The target is a protein-tyrosine phosphatase family protein from Thiomicrorhabdus indica.

Target sequence: MTTQIYPICSIGKGKIAIMPKPDSDNLAQAMDDYSKEGISHIVSLLRAQEVEALQLQQEASFAAEEGIEFISFPIKDMDVPDRKAFEAFMDEHLPIILNGAYYSFHCHGGRGRAGTLAISVMVKSGYKLTDAVNLASEKRSDQVPVCDLQREFLQSL

Starting binder: NKEIEELIEDIVIRAKVLKRMVKIVEEAYKNGLPKKIIIRQVRNVARRAKRIRRLLRRLAELLEQQ

Here is the predicted structure of the unmutated complex.
Amino acid sequence: MTTQIYPICSIGKGKIAIMPKPDSDNLAQAMDDYSKEGISHIVSLLRAQEVEALQLQQEASFAAEEGIEFISFPIKDMDVPDRKAFEAFMDEHLPIILNGAYYSFHCHGGRGRAGTLAISVMVKSGYKLTDAVNLASEKRSDQVPVCDLQREFLQSL
Amino acid sequence: NKEIEELIEDIVIRAKVLKRMVKIVEEAYKNGLPKKIIIRQVRNVARRAKRIRRLLRRLAELLEQQ
């Protein structure tokens, strides 16, 4: 059984990907697959209630065991991040990606919230928004992001 | 031996990733990223190296069984 990872592009010396949530019954295998892919950082966009419902409470510890840094940045489903929280996230994490880190963003399905954050990184690193959306959608083989609120957020960057 | 060959390939993949992770530490140091970030990166490299060491021990055990 192959863990699904959707590499998007290089960001400076680093890389970004999007992916669906890992299988909670196979967290060790998922983290092993991510490690072999070279992912250095996982950003979970799930809210605490979703983490509990999906039984992903152990995701961070399984990631740490494989030398993967785990970052929680919760966003409500079909929604966008708080603007102040988003700017703080980018201030901290964009330099790390530019320096060579490989970040993968996940939500439940790996399209809406994950796509929004991945495209945000691309735009903040210098991509034209239309190019970023087209590339992310091509790499996911599906429309990314998924709703008008997310598109409007991305246009405001 | 298929098991041995697959284990060797697994180790090779992880060694290539490990090299890249060490280069990330080097770049972080050169570019003056915060010390706490560099330290976390170093610890994560050590975790990946530990996995490779474990796999090499398993490889030696399998070779001894031939």

All structures and binding effects here are computed, and none has been measured in an experiment.

## Design 1

The binder receives V12I, R14K and N44F. In its first helix, Val12 has no steady partner, while Arg14 forms a salt bridge with target Asp32 and lies against Lys36. Asn44, in the second helix, rests on target Gly67. Computed binding drops sharply. The complex cannot be modeled reliably, so even these two conservative swaps and one larger ring cannot be judged separately.

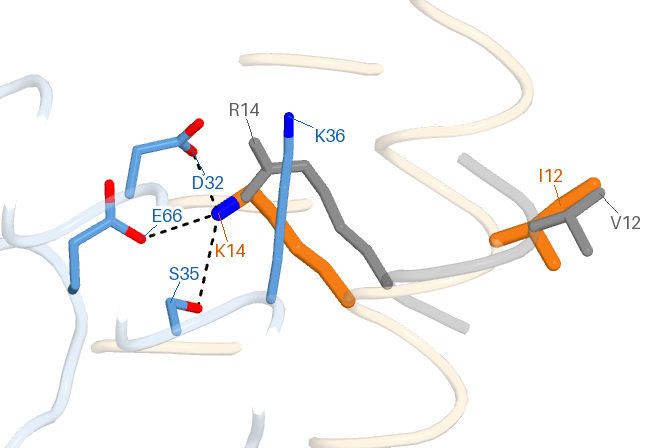
R14K and V12I near target Asp32 and Lys36, with old side chains gray, new ones orange and target residues blue. Each close-up shows one of several predicted models, with close polar atoms joined by dashes; the text goes by what most predictions agree on, which may be fewer bonds.

## Design 2

R14G, R20A, I24T and N44T alter the Arg14 and Asn44 contacts, Arg20's hydrogen bond to the target's Gly100 backbone, and Ile24's hold on target Asn99 and Gly100. Predicted binding is much weaker. No dependable pose emerges, plausibly because four side chains shrink and two positive charges disappear.

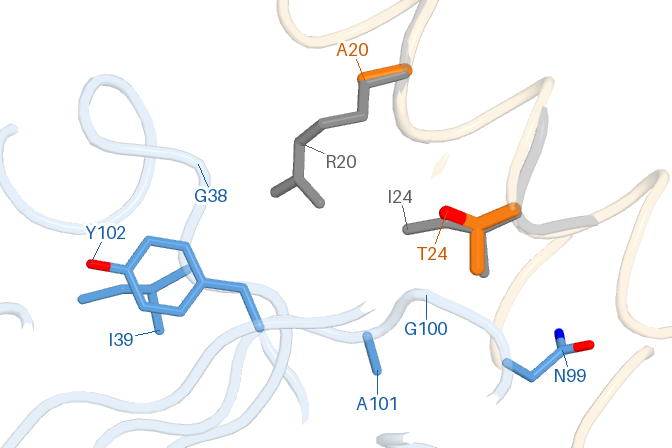
I24T and R20A by target Asn99 and Gly100, overlaid on the earlier pose.

## Design 3

E27D shortens the partner of target Lys13, V42A trims a residue without steady contacts, and N44M replaces the amide on target Gly67. Computed binding is essentially unchanged. Asp27 keeps the salt bridge and Met44 extends to target Ile68 and Glu69, but binder Met21 leaves target Gly38 and Ser40, perhaps canceling the gain. The starting binder remains the running best.

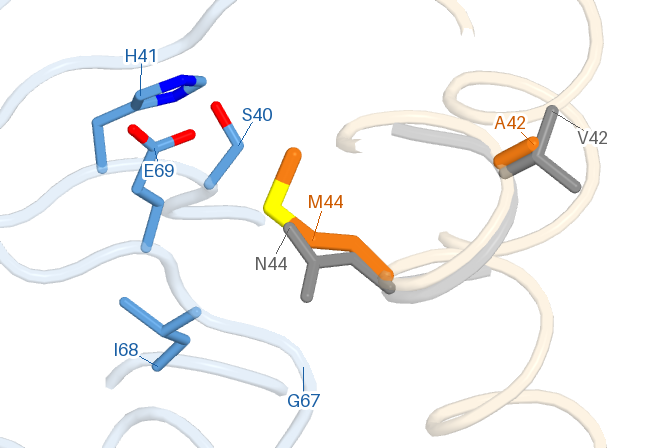
N44M and V42A near target Gly67, Ile68 and Glu69.

## Design 4

R20V, R40L and N44Q change the residues touching target Gly100, Glu69 and Gly67, respectively. They are expected to reduce affinity greatly. Gln44 hydrogen-bonds to the target's Ser40 backbone, but Val20 finds no partner and Leu40 only grazes Glu69, its former salt-bridge partner. Binder Arg47 also loses target Glu65. The lost polar contacts probably outweigh the new ones.

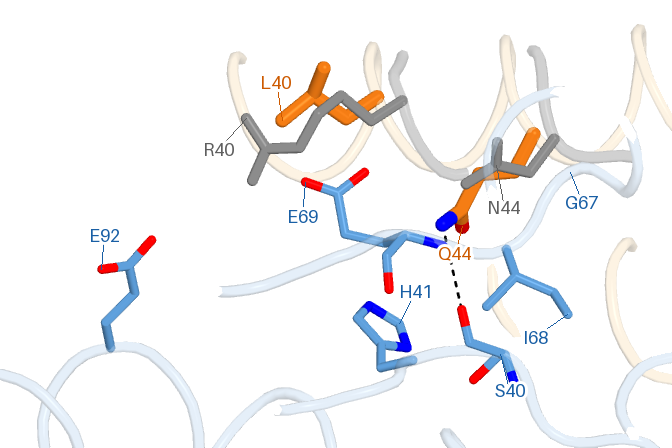
N44Q and R40L near target Ser40, Gly67 and Glu69.

## Design 5

R20Y, E27L, N31S and R47L replace polar contacts with target Gly100, Lys13, Asn99 and Glu65, in that order. Computed binding falls steeply. The binder's placement is uncertain, though giving up two salt-bridging residues at once may contribute.

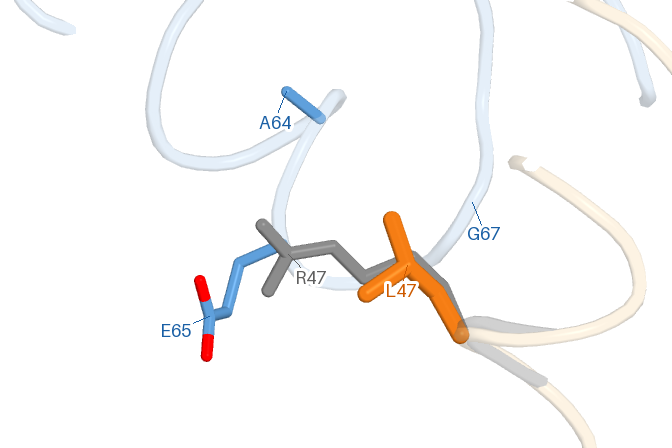
R47L by target Glu65 and Gly67, overlaid on the earlier pose.

## Design 6

R20L, L33Q and R40E affect the hydrogen bond to target Gly100, the binder loop's contact with target Asn99, and the salt bridge to target Glu69. Predicted binding is far weaker. Without a trustworthy pose the cause is open, but Glu40 would put a negative charge beside Glu69.

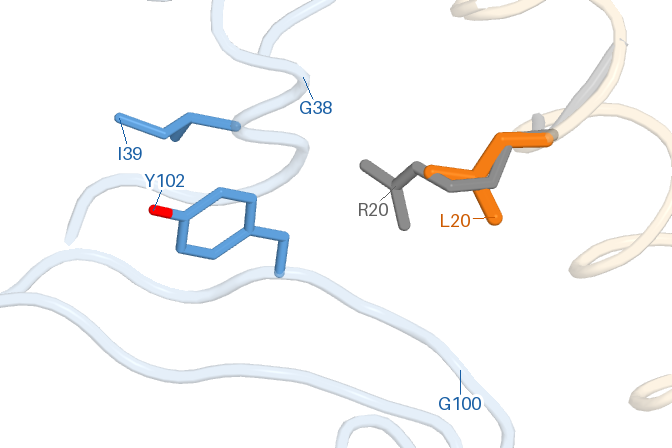
R20L by target Gly100, overlaid on the earlier pose.

## Design 7

The mutations are R14Q, E27R, A28S and R51M. Arg14 and Arg51 share target Asp32, and Arg51 also bridges to Glu66. Binder Glu27 pairs with target Lys13, and Ala28 brushes target Asn99. Computed binding goes down a long way. The pose is unresolved; likely liabilities are Asp32 losing both positive partners and Arg27 facing a lysine.

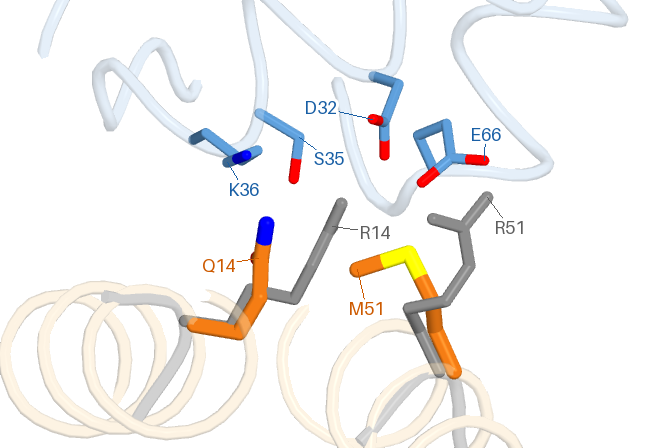
R14Q and R51M by target Asp32 and Glu66, overlaid on the earlier pose.

## Design 8

I13T, R14K, R20K and E27N change residues that meet target Lys36, Asp32, Gly100 and Lys13, respectively. Predicted binding is weaker. Thr13 keeps its contact, Lys14 bridges to target Asp32 and Glu66, and Asn27 bonds to the target's Asn99 backbone. However, Lys20 loses its partner, binder Met21 and Arg47 shed contacts, and binder Asp10 approaches the like-charged Asp32. Preserving charge does not necessarily preserve geometry.

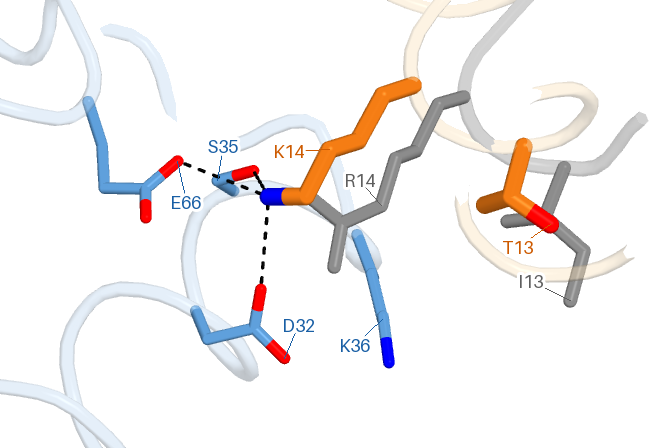
R14K and I13T near target Asp32, Lys36 and Glu66.

## Design 9

E27N, A28M and N44F replace the glutamate paired with target Lys13, the alanine skimming target Asn99, and the asparagine on target Gly67. Computed binding goes up, making this the running best. Phe44 covers target Ala64, Gly67, Ile68 and Glu69, while Asn27 trades the salt bridge for a hydrogen bond to the Asn99 backbone. Met28 makes little contact, and binder Arg40 gains target Glu92. Broader burial probably helps, although N44F and E27N each appeared in a weaker design and neither is isolated.

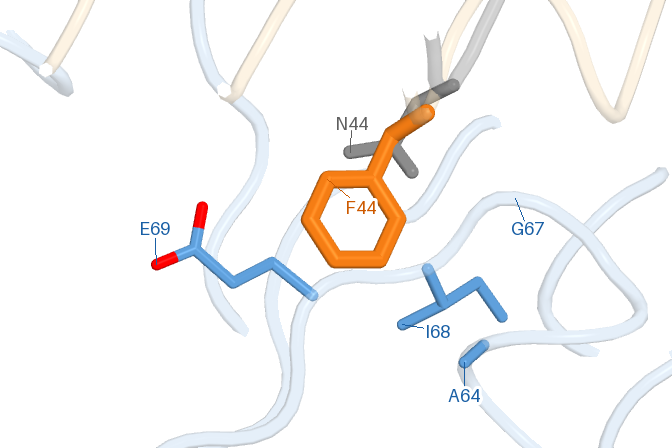
N44F with target Ala64, Gly67, Ile68 and Glu69.

## Design 10

The new running best receives I24L, I37T, F44M and R51K. Ile24 touches target Gly100 and Ala101, Ile37 touches target Ile96, Phe44 covers the Gly67 patch, and Arg51 bridges target Asp32 and Glu66. The set is expected to enhance affinity and is carried forward. Leu24 adds target Asn99, Thr37 and Lys51 keep their partners, and Met44 covers just Gly67 and Ile68. Binder Gln41 now hydrogen-bonds to target His41 and Glu69, perhaps because its smaller neighbors allow a closer fit.

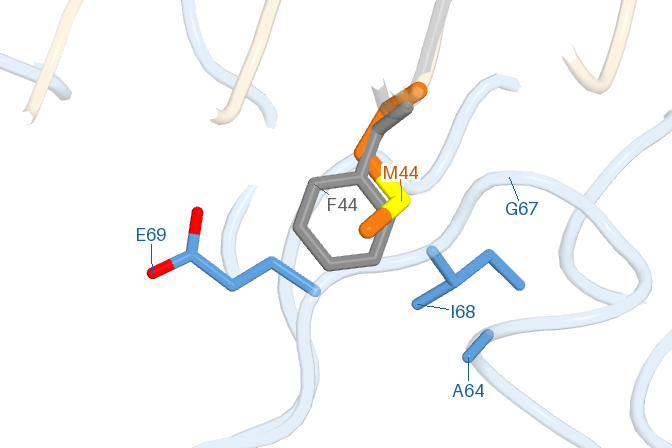
F44M near target Gly67 and Ile68.

## Design 11

R14Y, M21D and N27Q change the partner of target Asp32, a methionine grazing target Ser40 and Gly67, and the amide bonded to target Asn99. Predicted binding is much weaker. No reliable pose is found; losing a cation and adding an anion may both be unwelcome on this acid-rich surface.

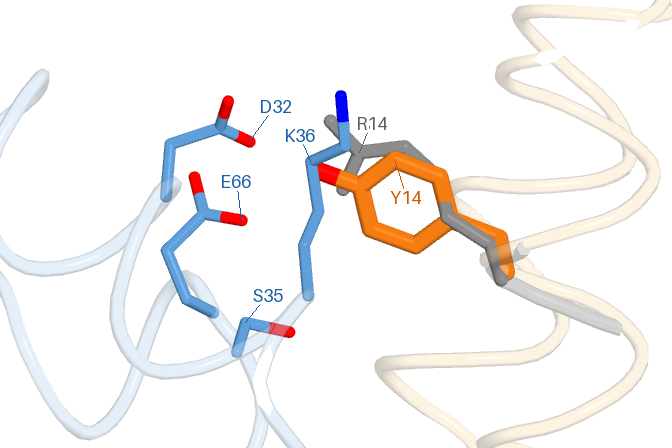
R14Y by target Asp32 and Lys36, overlaid on the earlier pose.

## Design 12

V17P, N27L, N31D and K51G alter the contact with target Gly38, both hydrogen bonds to target Asn99, and the bridges to target Asp32 and Glu66. Computed binding plunges. The pose is uncertain, and proline and glycine could each destabilize a binder helix.

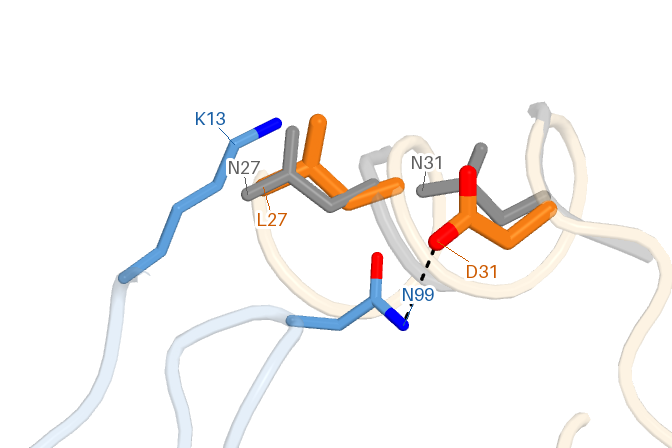
N27L and N31D near target Lys13 and Asn99.

## Design 13

D10Y, R14T, R40Q and K51P replace the residues forming salt bridges with target Lys36, Asp32, Glu69, Glu92 and Glu66. A large reduction in affinity is expected. The model settles on no clear pose, consistent with losing all those charge pairs and placing proline in the second helix.

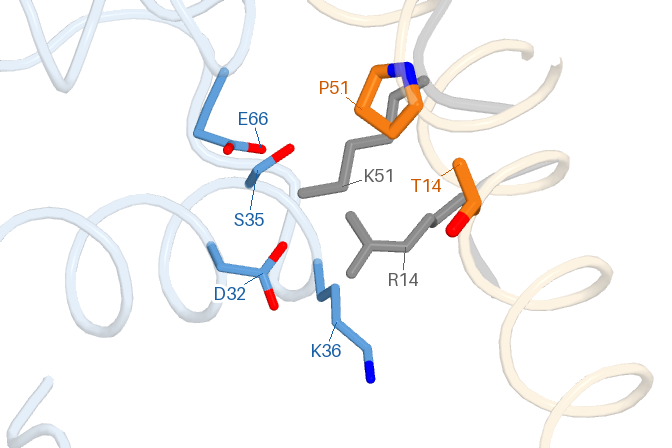
R14T and K51P by target Asp32 and Glu66, overlaid on the earlier pose.

## Design 14

The mutations are R14Y, R40H, Q41E and M44Y. Arg14 pairs with target Asp32, Arg40 with Glu69 and Glu92, Gln41 with His41 and Glu69, and Met44 rests on Gly67 and Ile68. Predicted binding is far weaker. Tyr14 and His40 offer hydrogen bonds in place of salt bridges, and Glu41 sits near the like-charged Glu69. Tyr44 adds contact with Glu69, apparently too little to offset the poorer charge match.

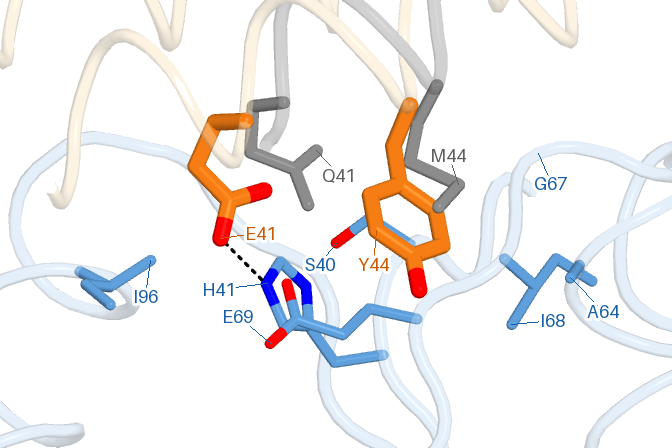
M44Y and Q41E near target His41, Gly67 and Glu69.

## Design 15

R14H, M28L, R47Y and R48Y alter Arg14's salt bridge, Met28's contact with target Ile96, and Arg47's light touch near target Glu65. They also replace Arg48, which hydrogen-bonds to the target backbone at Ser35, Ile39 and Gly67. Computed binding goes down sharply. No pose is credible, and tyrosine is unlikely to reproduce arginine's several hydrogen bonds.

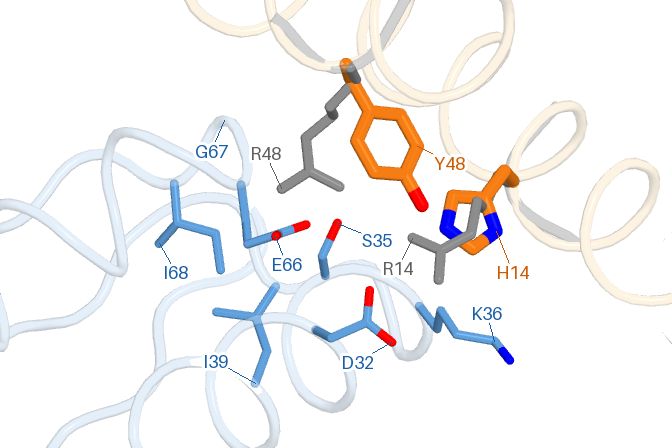
R48Y and R14H by target Ser35, Ile39 and Gly67, overlaid on the earlier pose.

## Design 16

R14K, K16E and M44F change the partner of target Asp32, a lysine without steady contacts, and the methionine on target Gly67 and Ile68. Predicted binding weakens greatly. Lys14 bridges target Asp32 and Glu66, Phe44 adds target Glu69, and Glu16 stays free. Binder Arg48 loosens its hold on target Ser35, and binder Asp10 nears Asp32. These shifts and the lower positive charge may matter, but hardly explain so large a drop.

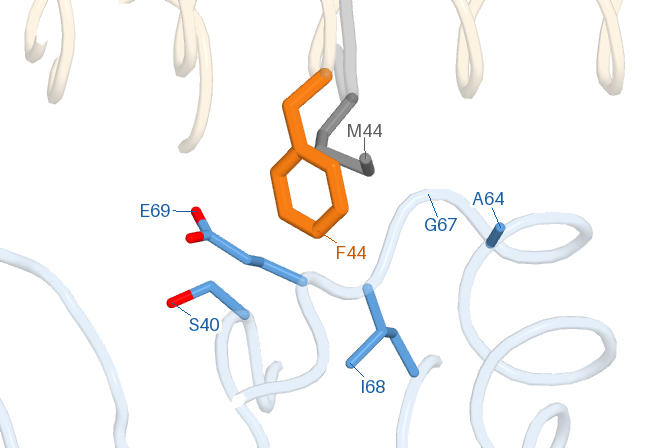
M44F near target Gly67, Ile68 and Glu69.

## Design 17

L24V and N27F change two residues against target Asn99, while R40Y and R48M replace the arginines holding target Glu69 and Glu92 and the backbone around Ile39. The combination is expected to reduce affinity severely. The pose is unreliable, but methionine's side chain cannot donate the hydrogen bonds Arg48 supplied.

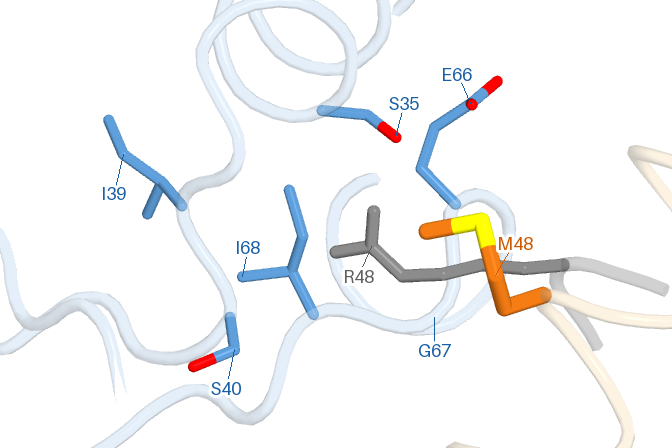
R48M near target Ser35, Ile39 and Gly67.

## Design 18

The mutations are L24F, E26R, M28A and A60E. Leu24 lies on target Asn99, Gly100 and Ala101, Met28 touches target Ile96, and Glu26 and Ala60 lack steady partners. Computed binding holds about level, so the running best stands. Phe24 reaches Ile96 as Ala28 withdraws, suggesting that one compensates for the other. Arg26 and Glu60 stay clear of the target.

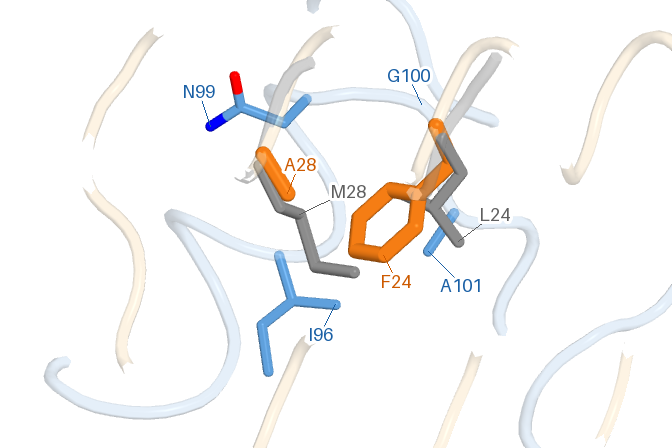
L24F and M28A near target Ile96 and Asn99.

## The best design and what the target favors

Design 10 is the best overall, with far stronger predicted binding than the start and a confidently modeled interface. It carries I24L, E27N, A28M, I37T, N44M and R51K.

Final binder: NKEIEELIEDIVIRAKVLKRMVKLVENMYKNGLPKKTIIRQVRMVARRAKKIRRLLRRLAELLEQQ

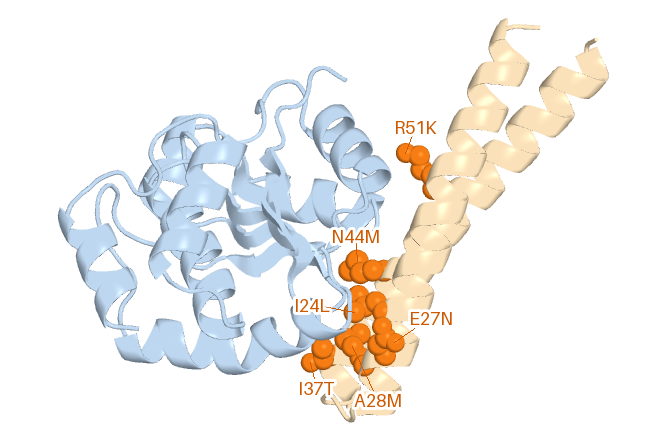
The final complex, with the target pale blue, the binder pale orange and the mutated side chains as orange spheres.

The predictions favor positive binder residues facing the target's acids: Arg14 at Asp32, Arg40 at Glu69 and Glu92, and lysine or arginine at binder position 51 between Asp32 and Glu66. Binder Arg48 supplies hydrogen bonds to the target backbone. Every design replacing Arg14, Arg40 or Arg48 has weaker predicted binding, although always alongside other mutations. The same holds for Arg20, despite its lack of a steady final contact.

Hydrophobic side chains suit the flatter contacts: methionine or phenylalanine at binder position 44 over target Gly67 and Ile68, and leucine at 24 over target Asn99 to Ala101, with binder position 28 or a larger 24 reaching Ile96. Neutral amides fit at binder positions 27 and 31, beside target Asn99, and at 41, between target His41 and Glu69. Binder Asp10 and Ile13 hold target Lys36, and binder Val17 covers target Gly38.

The predictions argue against acids facing target Glu69, proline or glycine within the binder helices, and trading charge pairs for aromatic bulk.